# Editing a minibinder against a DNA/RNA non-specific endonuclease

The surface covered by the binder lay mainly along an exposed strand near the N-terminus of the target, a gammaproteobacterial DNA/RNA non-specific endonuclease, and extended onto neighbouring loops and short helices. The binder had 83 residues. None of the designs was made or tested, and all structures and binding outcomes were computed.

Target sequence: MYDVTVAHDGQPVVYSYETDHLGRVVRVQGSLALSIAETPKERDKNHRNPRTQRKYGGPVKEYDGGHLIATLFQGPAEKVNLVPQLAEQNRHGKWRRMEEKWAQHLKVDDRVDVDVFIIYNDTSETPSKFKTAYRVNDGKLIKQDFKNK

Starting binder sequence: MLSYEEARELLRRLAEELRPGESVTLRVESRYSDGRLALVTTYTLTPTKTEDGRLTYRYVYRARRVPSPRPDGETETMSITRR

Computed backbone of the complex, before any changes:
Amino acid sequence: MYDVTVAHDGQPVVYSYETDHLGRVVRVQGSLALSIAETPKERDKNHRNPRTQRKYGGPVKEYDGGHLIATLFQGPAEKVNLVPQLAEQNRHGKWRRMEEKWAQHLKVDDRVDVDVFIIYNDTSETPSKFKTAYRVNDGKLIKQDFKNK
Amino acid sequence: MLSYEEARELLRRLAEELRPGESVTLRVESRYSDGRLALVTTYTLTPTKTEDGRLTYRYVYRARRVPSPRPDGETETMSITRR
């Protein structure tokens, strides 16, 4: 009846965030792990903050409440992990493609370590840019910058 | 009985009262109906200061999901610890 159940624990994650004195996230870092036990729907159920989305992504603006660490990588549904992010870049652009590369590596048991800086040029909660860095296994540090205004 | 949102608000309030070297952690445990652990998450806030003395925070999120061949609905319990 039952096949041998693989005793496969989900890979634990630890994500560290730093804030500035205004309470805005300025850095997140950690080692990624896929959410292997979840469907896309289950991954999404707690990942949005309606107040944050309404504040940042009103009908005239092209900003989403974007996850710094996507739910695919077990990113928390917390305000510290959510920033206004350009929708074109977030969903269909370079940021999404970077995340897809991370996922491909994780599927073959590569380690992916990320370090993302969130840069602000004013006192609002909308970042002006993101400076990302990641490393696959012990490979080269790969850096990519994303304009957000 | 404390909701998740109430627990997060309490966490933030306690973090504002911390002394140097202290931290506050919210631990959330999810369990299946038969009591097996499904997910453990922790959220640890530690106050820090910039060079000019302004208050900032380090926020550490930890999560571990324990997969199950027979998943069902999950219930949560929460605790807050000041260290």

In the starting model, the binder's third strand paired with the target's strand, its Y57, Y59, Y61 and A63 forming backbone hydrogen bonds with target T19, Y17, Y15 and V13, respectively. Binder Y4, R8 and Y43 gathered around target E78. Each variant below was made from, and compared with, the best design so far, called the incumbent. Edited positions always belong to the binder.

## 1. P67→L

P67, in the loop after the third strand, rested against target H8 and D9. Predicted binding strength for the P67→L variant was higher than for the starting design, and it became the incumbent.

The leucine only grazed target V6, and the binder shifted on the target. The contacts did not explain the gain, although removing proline's backbone constraint may have let the loop settle differently.

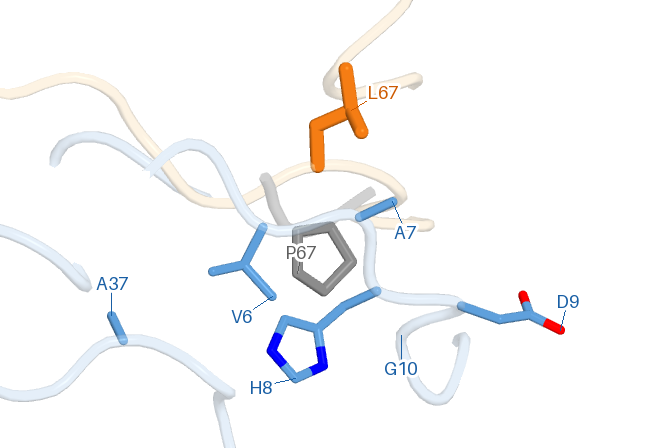
P67→L beside target V6, A7, H8, D9, G10 and A37, with the old side chain gray, the new one orange and target residues blue. Throughout, dashed lines are the polar contacts of just the one model drawn; the discussion ignores those that don't recur across predictions.

## 2. V60→A

V60, in the third strand, lay in light contact with target V14, Y15 and S16. With V60→A applied, predicted binding was greatly reduced, and the edit was dropped.

The variant could not be placed reliably on the target. Valine favors strand conformations much more than alanine does, so it may have helped hold the pairing strand in shape.

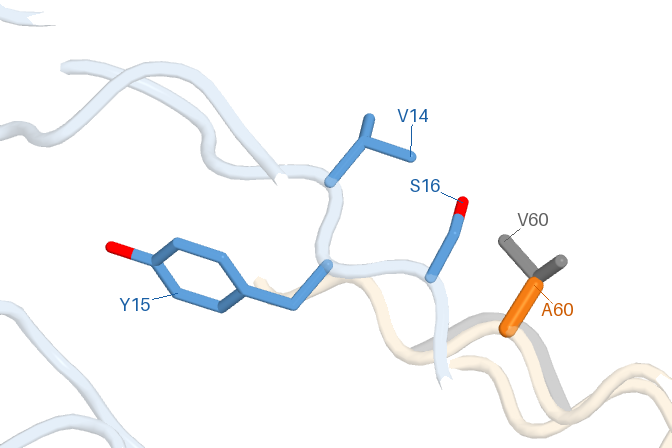
V60→A near target V14, Y15 and S16, with the variant laid onto the earlier design's pose.

## 3. R8→N + R65→L

R8, in the first helix, formed a salt bridge with target E78, while R65, in the third strand, leaned on target I36. The pair was predicted to make the binder far inferior to the incumbent, and it was rejected.

N8 scarcely reached target E78. L65 lay against target I36 and N46 and made a backbone hydrogen bond with target G10. The lost charge pair was a plausible cause, but this variant could not separate the two edits.

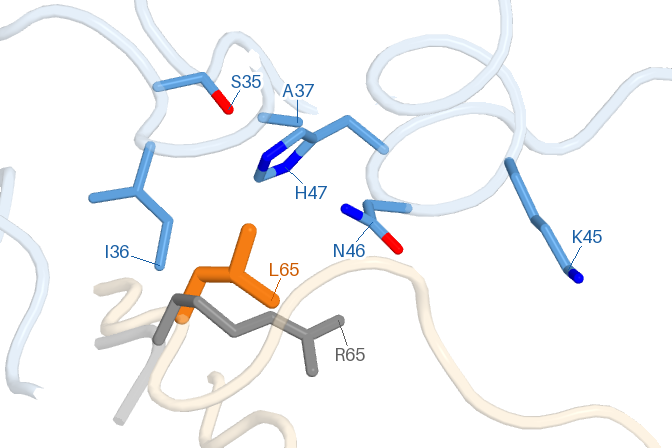
R65→L among target S35, I36, A37, K45, N46 and H47.

## 4. R62→F + A63→I

In the third strand, R62 lay against target V14, and A63 shared a backbone hydrogen bond with target V13. Computed binding strength was much lower than for the incumbent, so the pair was discarded.

F62 contacted target P12. I63 touched target P76 but lost the backbone bond. Elsewhere, binder Y59 gained contact with target T19, and binder T56 left target H21. The bulkier isoleucine may have pried the strands apart, though either edit could have contributed.

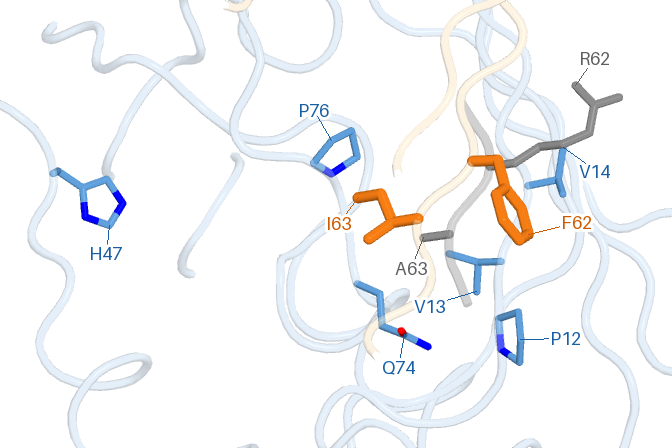
R62→F + A63→I with target P12, V13, V14, H47, Q74 and P76.

## 5. R62→F

Here R62, the neighbour of target V14, was changed alone. With R62→F applied, modelled binding was enhanced, and the variant became the incumbent.

The phenylalanine settled on target P12, plausibly because aromatic faces pack well against proline rings. Farther along, binder T50 met target D20, and binder T56 exchanged its contacts with target D20 and H21 for hydrogen bonds to target T19. This result also implicated A63→I in the previous variant's decline.

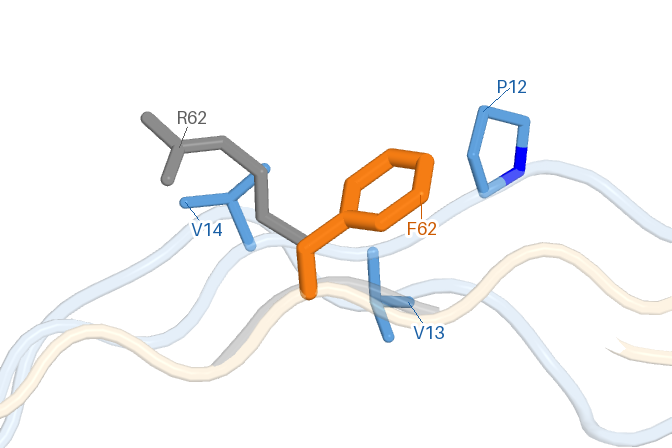
R62→F beside target P12, V13 and V14.

## 6. L45→F

L45, in the second strand, had no persistent contact with the target. L45→F was predicted to leave the binder far inferior to the incumbent and was not retained.

The phenylalanine also stayed clear of the target. Binder T56 replaced T50 against target D20, and binder F62 picked up target V14. These small changes hardly accounted for the loss; the larger ring may have disturbed the binder's own packing.

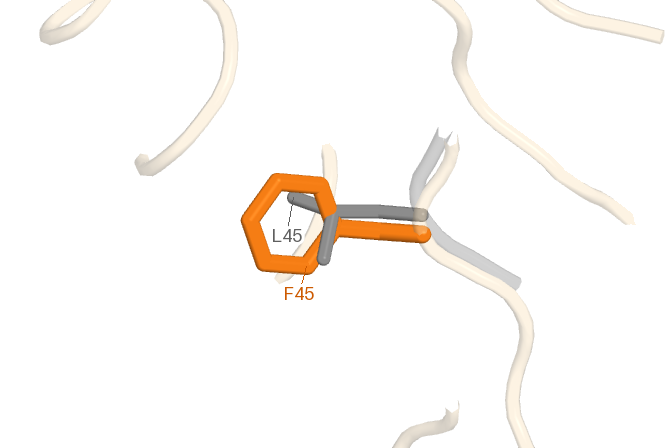
L45→F, with no target residue close enough to be drawn.

## 7. R65→E + L67→P

R65 contacted target I36 and N46, hydrogen bonding to the latter, while L67 had no lasting partner. Predicted binding strength was about level with the incumbent, which stayed in place.

E65 formed hydrogen bonds with target S35, H47 and the backbone of I36, touched Q74, and paired its own backbone with G10. The restored proline lay against target A7, H8, D9 and I36, but binder Y57 lost its backbone pairing with target T19. Since leucine had earlier outperformed proline, a benefit from glutamate may have been cancelled by the reversion.

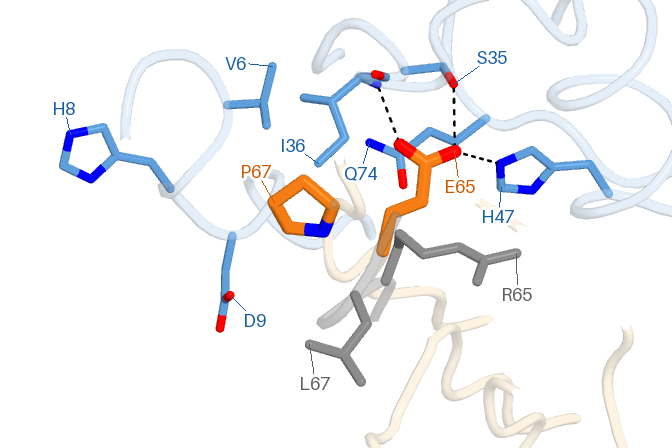
R65→E + L67→P with target V6, H8, D9, S35, I36, H47 and Q74.

## 8. V28→F

V28, in the first strand, just brushed target R48. With V28→F applied, computed binding fell sharply, and the edit was set aside.

The ring packed against target R48, but the binder shifted. Binder Y4 lost that same arginine, R8 lost its salt bridge to target E78, and R65 left target I36 while gaining a backbone bond to target G10. Making room for the ring apparently cost more than its new contact returned.

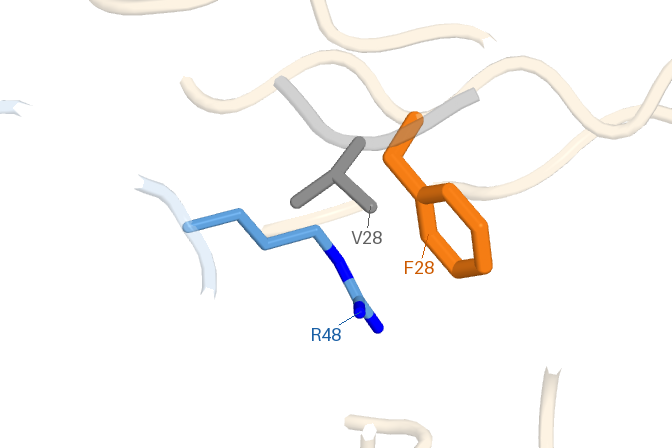
V28→F beside target R48.

## 9. Y43→D

Y43, in the second strand, rested on target E78. Y43→D was predicted to leave the binder roughly on par with the incumbent and was not adopted.

The aspartate made no sustained target contact. Binder T56 traded its hydrogen bonds to target T19 for contacts with target D20 and H21, and binder T50 left target D20. The tyrosine thus seemed dispensable, and the short aspartate may have stayed far enough from target E78 to limit repulsion.

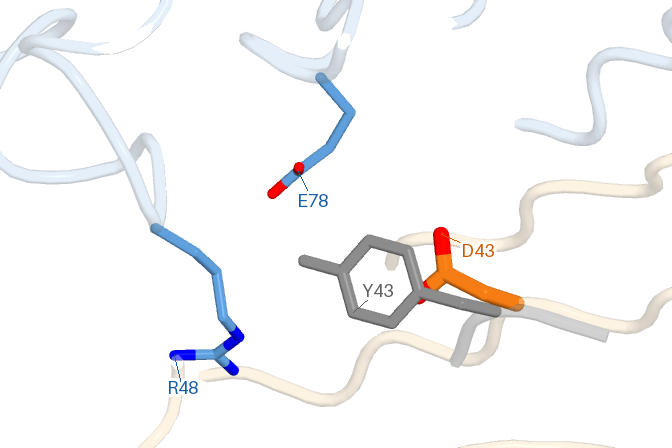
Y43→D near target R48 and E78.

## 10. Y59→R

Y59, in the third strand, paired its backbone with target Y17 and laid its ring against target Y17 and V80. Modelled binding strength for Y59→R was far lower than for the incumbent, and the edit was rejected.

The binder adopted a different pose, with the arginine only skimming target Y17 and T19. A flexible, charged side chain was probably a poor substitute for a ring on this largely nonpolar patch.

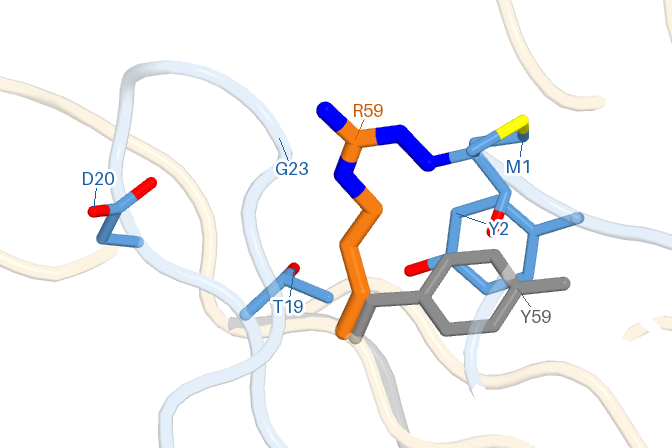
Y59→R with target M1, Y2, T19, D20 and G23, the earlier binder laid onto the new pose.

## 11. T50→V + P71→E

T50, in the second strand, contacted target D20, and the loop residue P71 lightly touched target K45. With both edits applied, predicted binding was severely reduced, and neither was kept.

No dependable pose emerged, so there were no new contacts to interpret. Removing a hydroxyl beside an aspartate or loosening the loop could each have been costly, and any attraction between the glutamate and target K45 did not rescue the pair.

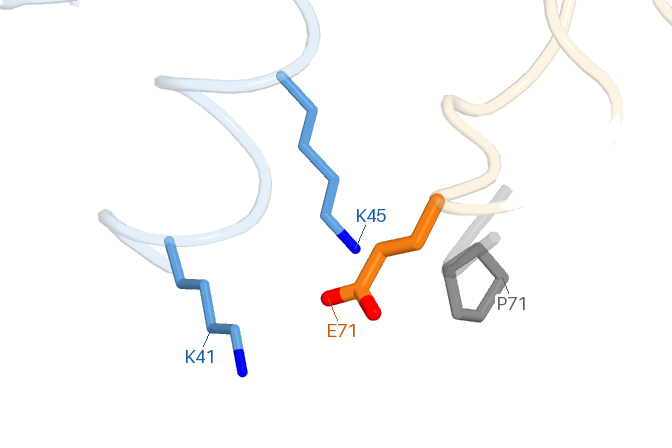
P71→E near target K41 and K45, with the variant laid onto the earlier design's pose.

## 12. F62→R + A63→S

F62 sat on target P12, and A63 was backbone-bonded to target V13. The pair was predicted to make the binder inferior to the incumbent and was dropped.

The arginine returned to target V14, while the small serine preserved the backbone bond. Giving up the favorable phenylalanine could have explained the decline, leaving the serine's own effect unresolved.

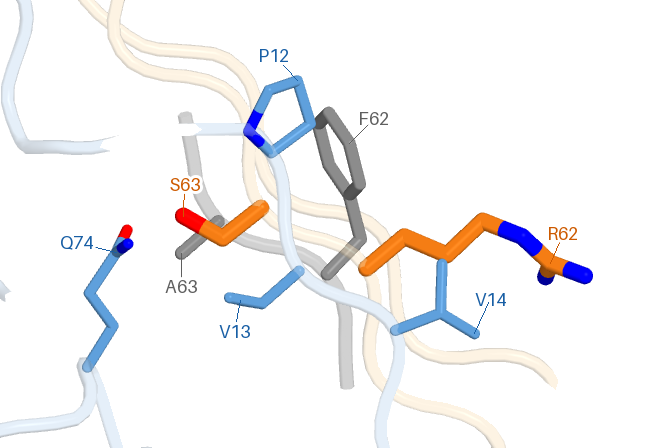
F62→R + A63→S with target P12, V13, V14 and Q74.

## 13. L39→V

L39, in the second strand, made glancing contact with target N46. Computed binding strength for L39→V was lower than for the incumbent, which was retained.

The valine made no regular target contact. Binder Y61 gained contact with target Y15, while binder T50 lost target D20. Leucine's extra reach may have helped close this edge of the interface.

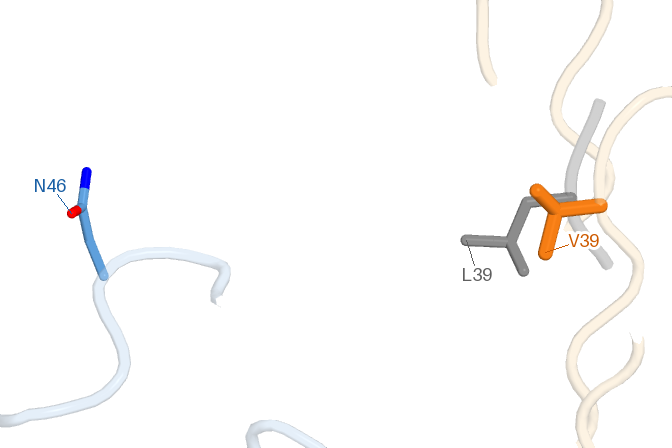
L39→V beside target N46.

## 14. R8→A

R8 supplied the salt bridge to target E78. With R8→A applied, predicted binding was greatly reduced, and the edit was discarded.

The alanine did not engage the target, and the binder shifted, losing the T50 contact with target D20 and the T56 hydrogen bonds to target T19. Together with the earlier variant carrying asparagine here, this suggested that a long, positive side chain anchored the helix.

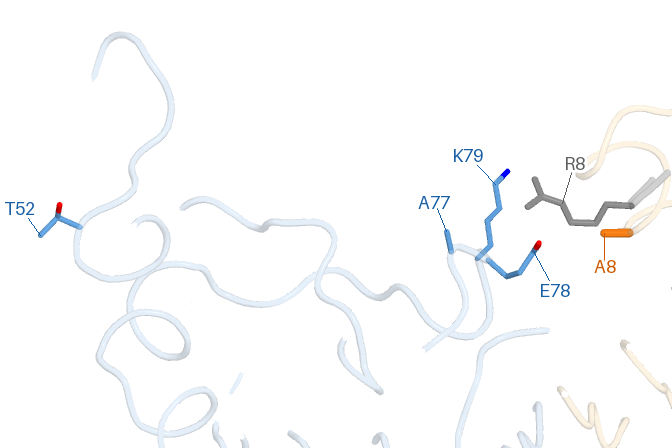
R8→A near target T52, A77, E78 and K79.

## 15. L55→P + R65→E

L55, in the third strand, grazed target H21, while R65 lay against target I36 and hydrogen bonded to target N46. The pair was predicted to make the binder superior to the incumbent, and both edits were carried forward.

P55 likewise only grazed target H21. E65 hydrogen bonded to target S35, N46, H47 and the backbones of G10 and I36, and also contacted Q74. Binder Y43 reached target V80 and binder Y59 reached target T19, although binder Y57 lost its backbone pairing with that threonine. A carboxylate plausibly suited this pocket of hydrogen-bond donors, but neither edit was tried alone, so the gain belonged to the pair.

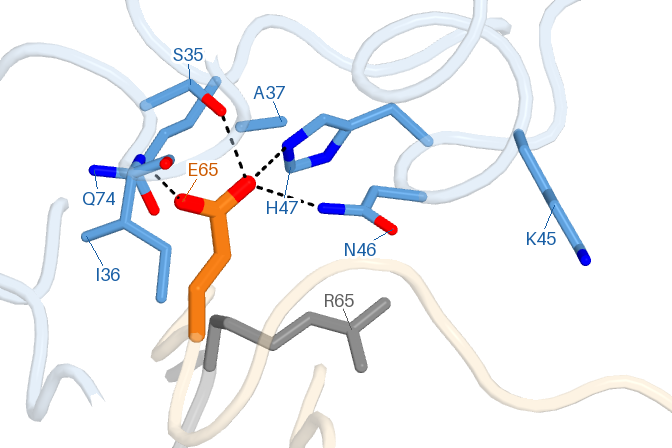
R65→E among target S35, I36, A37, K45, N46, H47 and Q74.

## 16. L39→V + E65→L

L39 now packed against target N46, and E65 held its polar network around target S35 and H47. Predicted binding strength was much lower than for the incumbent, and the pair was rejected.

V39 lost contact, and L65 touched target N46 and H47 without hydrogen bonding. Binder Y43 left target V80, and binder Y59 left target T19. L39→V alone had caused a milder decline in an earlier incumbent, so the vanished network probably added to the loss.

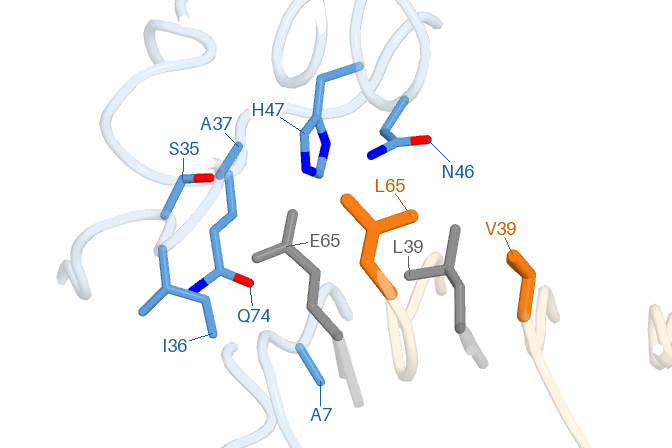
L39→V + E65→L with target A7, S35, I36, A37, N46, H47 and Q74.

## 17. Y43→H + L67→P

Y43 lay against target E78 and V80, and L67 against target A7. With both edits applied, modelled binding was roughly maintained, and the incumbent stood.

H43 barely reached target E78, and P67 contacted target I36. Binder E65 lost its hydrogen bond to target N46, and binder Y59 left target T19. Position 43 again seemed tolerant, and leucine's earlier advantage at 67 may have depended on the surrounding sequence.

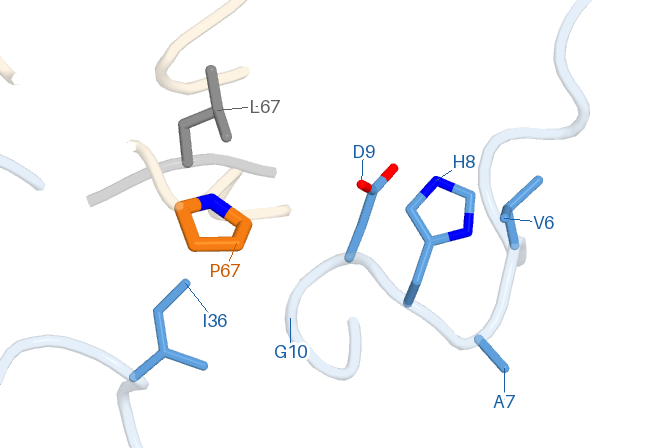
L67→P beside target V6, A7, H8, D9, G10 and I36.

## 18. Y59→N + L67→V

Y59 was backbone-paired with target Y17 and covered target Y17, T19 and V80, while L67 touched target A7. The pair was predicted to make the binder far inferior to the incumbent and was not kept.

N59 preserved the backbone bond but none of the packing, and V67 had no stable partner. The binder shifted, its Y4 moving from target R48 onto E78, its R58 losing a hydrogen bond to target S16 and its E65 losing one to target N46. The missing ring was the likelier cause, given the arginine result at 59, although the valine could have contributed.

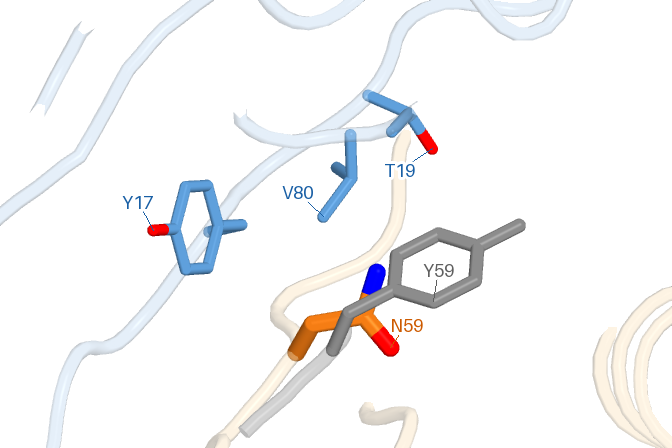
Y59→N beside target Y17, T19 and V80.

## The resulting design

The best design was variant 15, carrying L55→P + R62→F + R65→E + L67 in place of proline. It was predicted to bind far better than the starting design, with a confidently modelled interface.

Final binder sequence: MLSYEEARELLRRLAEELRPGESVTLRVESRYSDGRLALVTTYTLTPTKTEDGRPTYRYVYFAREVLSPRPDGETETMSITRR

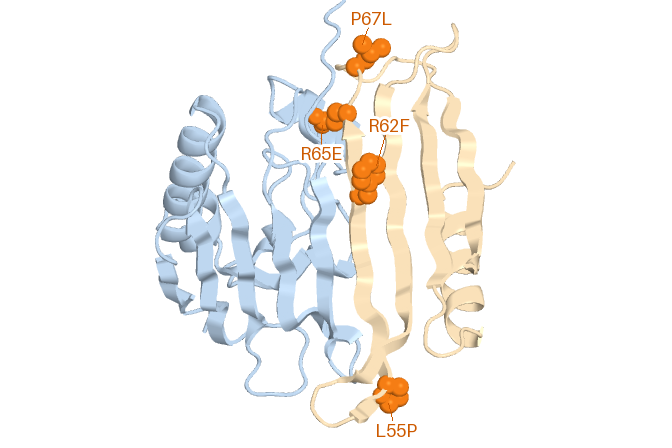
The whole final complex, with the target pale blue, the binder pale orange and side chains that differ from the start as orange spheres.

## What the target wanted from a binder

The predictions favored a binder strand paired with target V13, Y15 and Y17. Along it, they favored an aromatic residue at 59 over target Y17 and V80, a strand-forming valine at 60, a phenylalanine at 62 against target P12, and a small residue at 63. Beside the strand, they favored arginine at 8 opposite target E78 and leucine over valine at 39 near target N46. Glutamate at 65 appeared to suit the polar pocket of target S35, N46 and H47, though it gave a gain only together with proline at 55. Position 43 tolerated substitution, and the preference for leucine at 67 was not consistent.

The predictions argued against added bulk at binder positions 28, 45 and 63, against removing the charge at 8 or the ring at 59, and against combining valine at 50 with glutamate at 71. Leucine at 65 appeared only in double variants, both predicted to bind much worse. New contacts were of little predicted value when they came at the expense of the strand pairing or the salt bridge to target E78.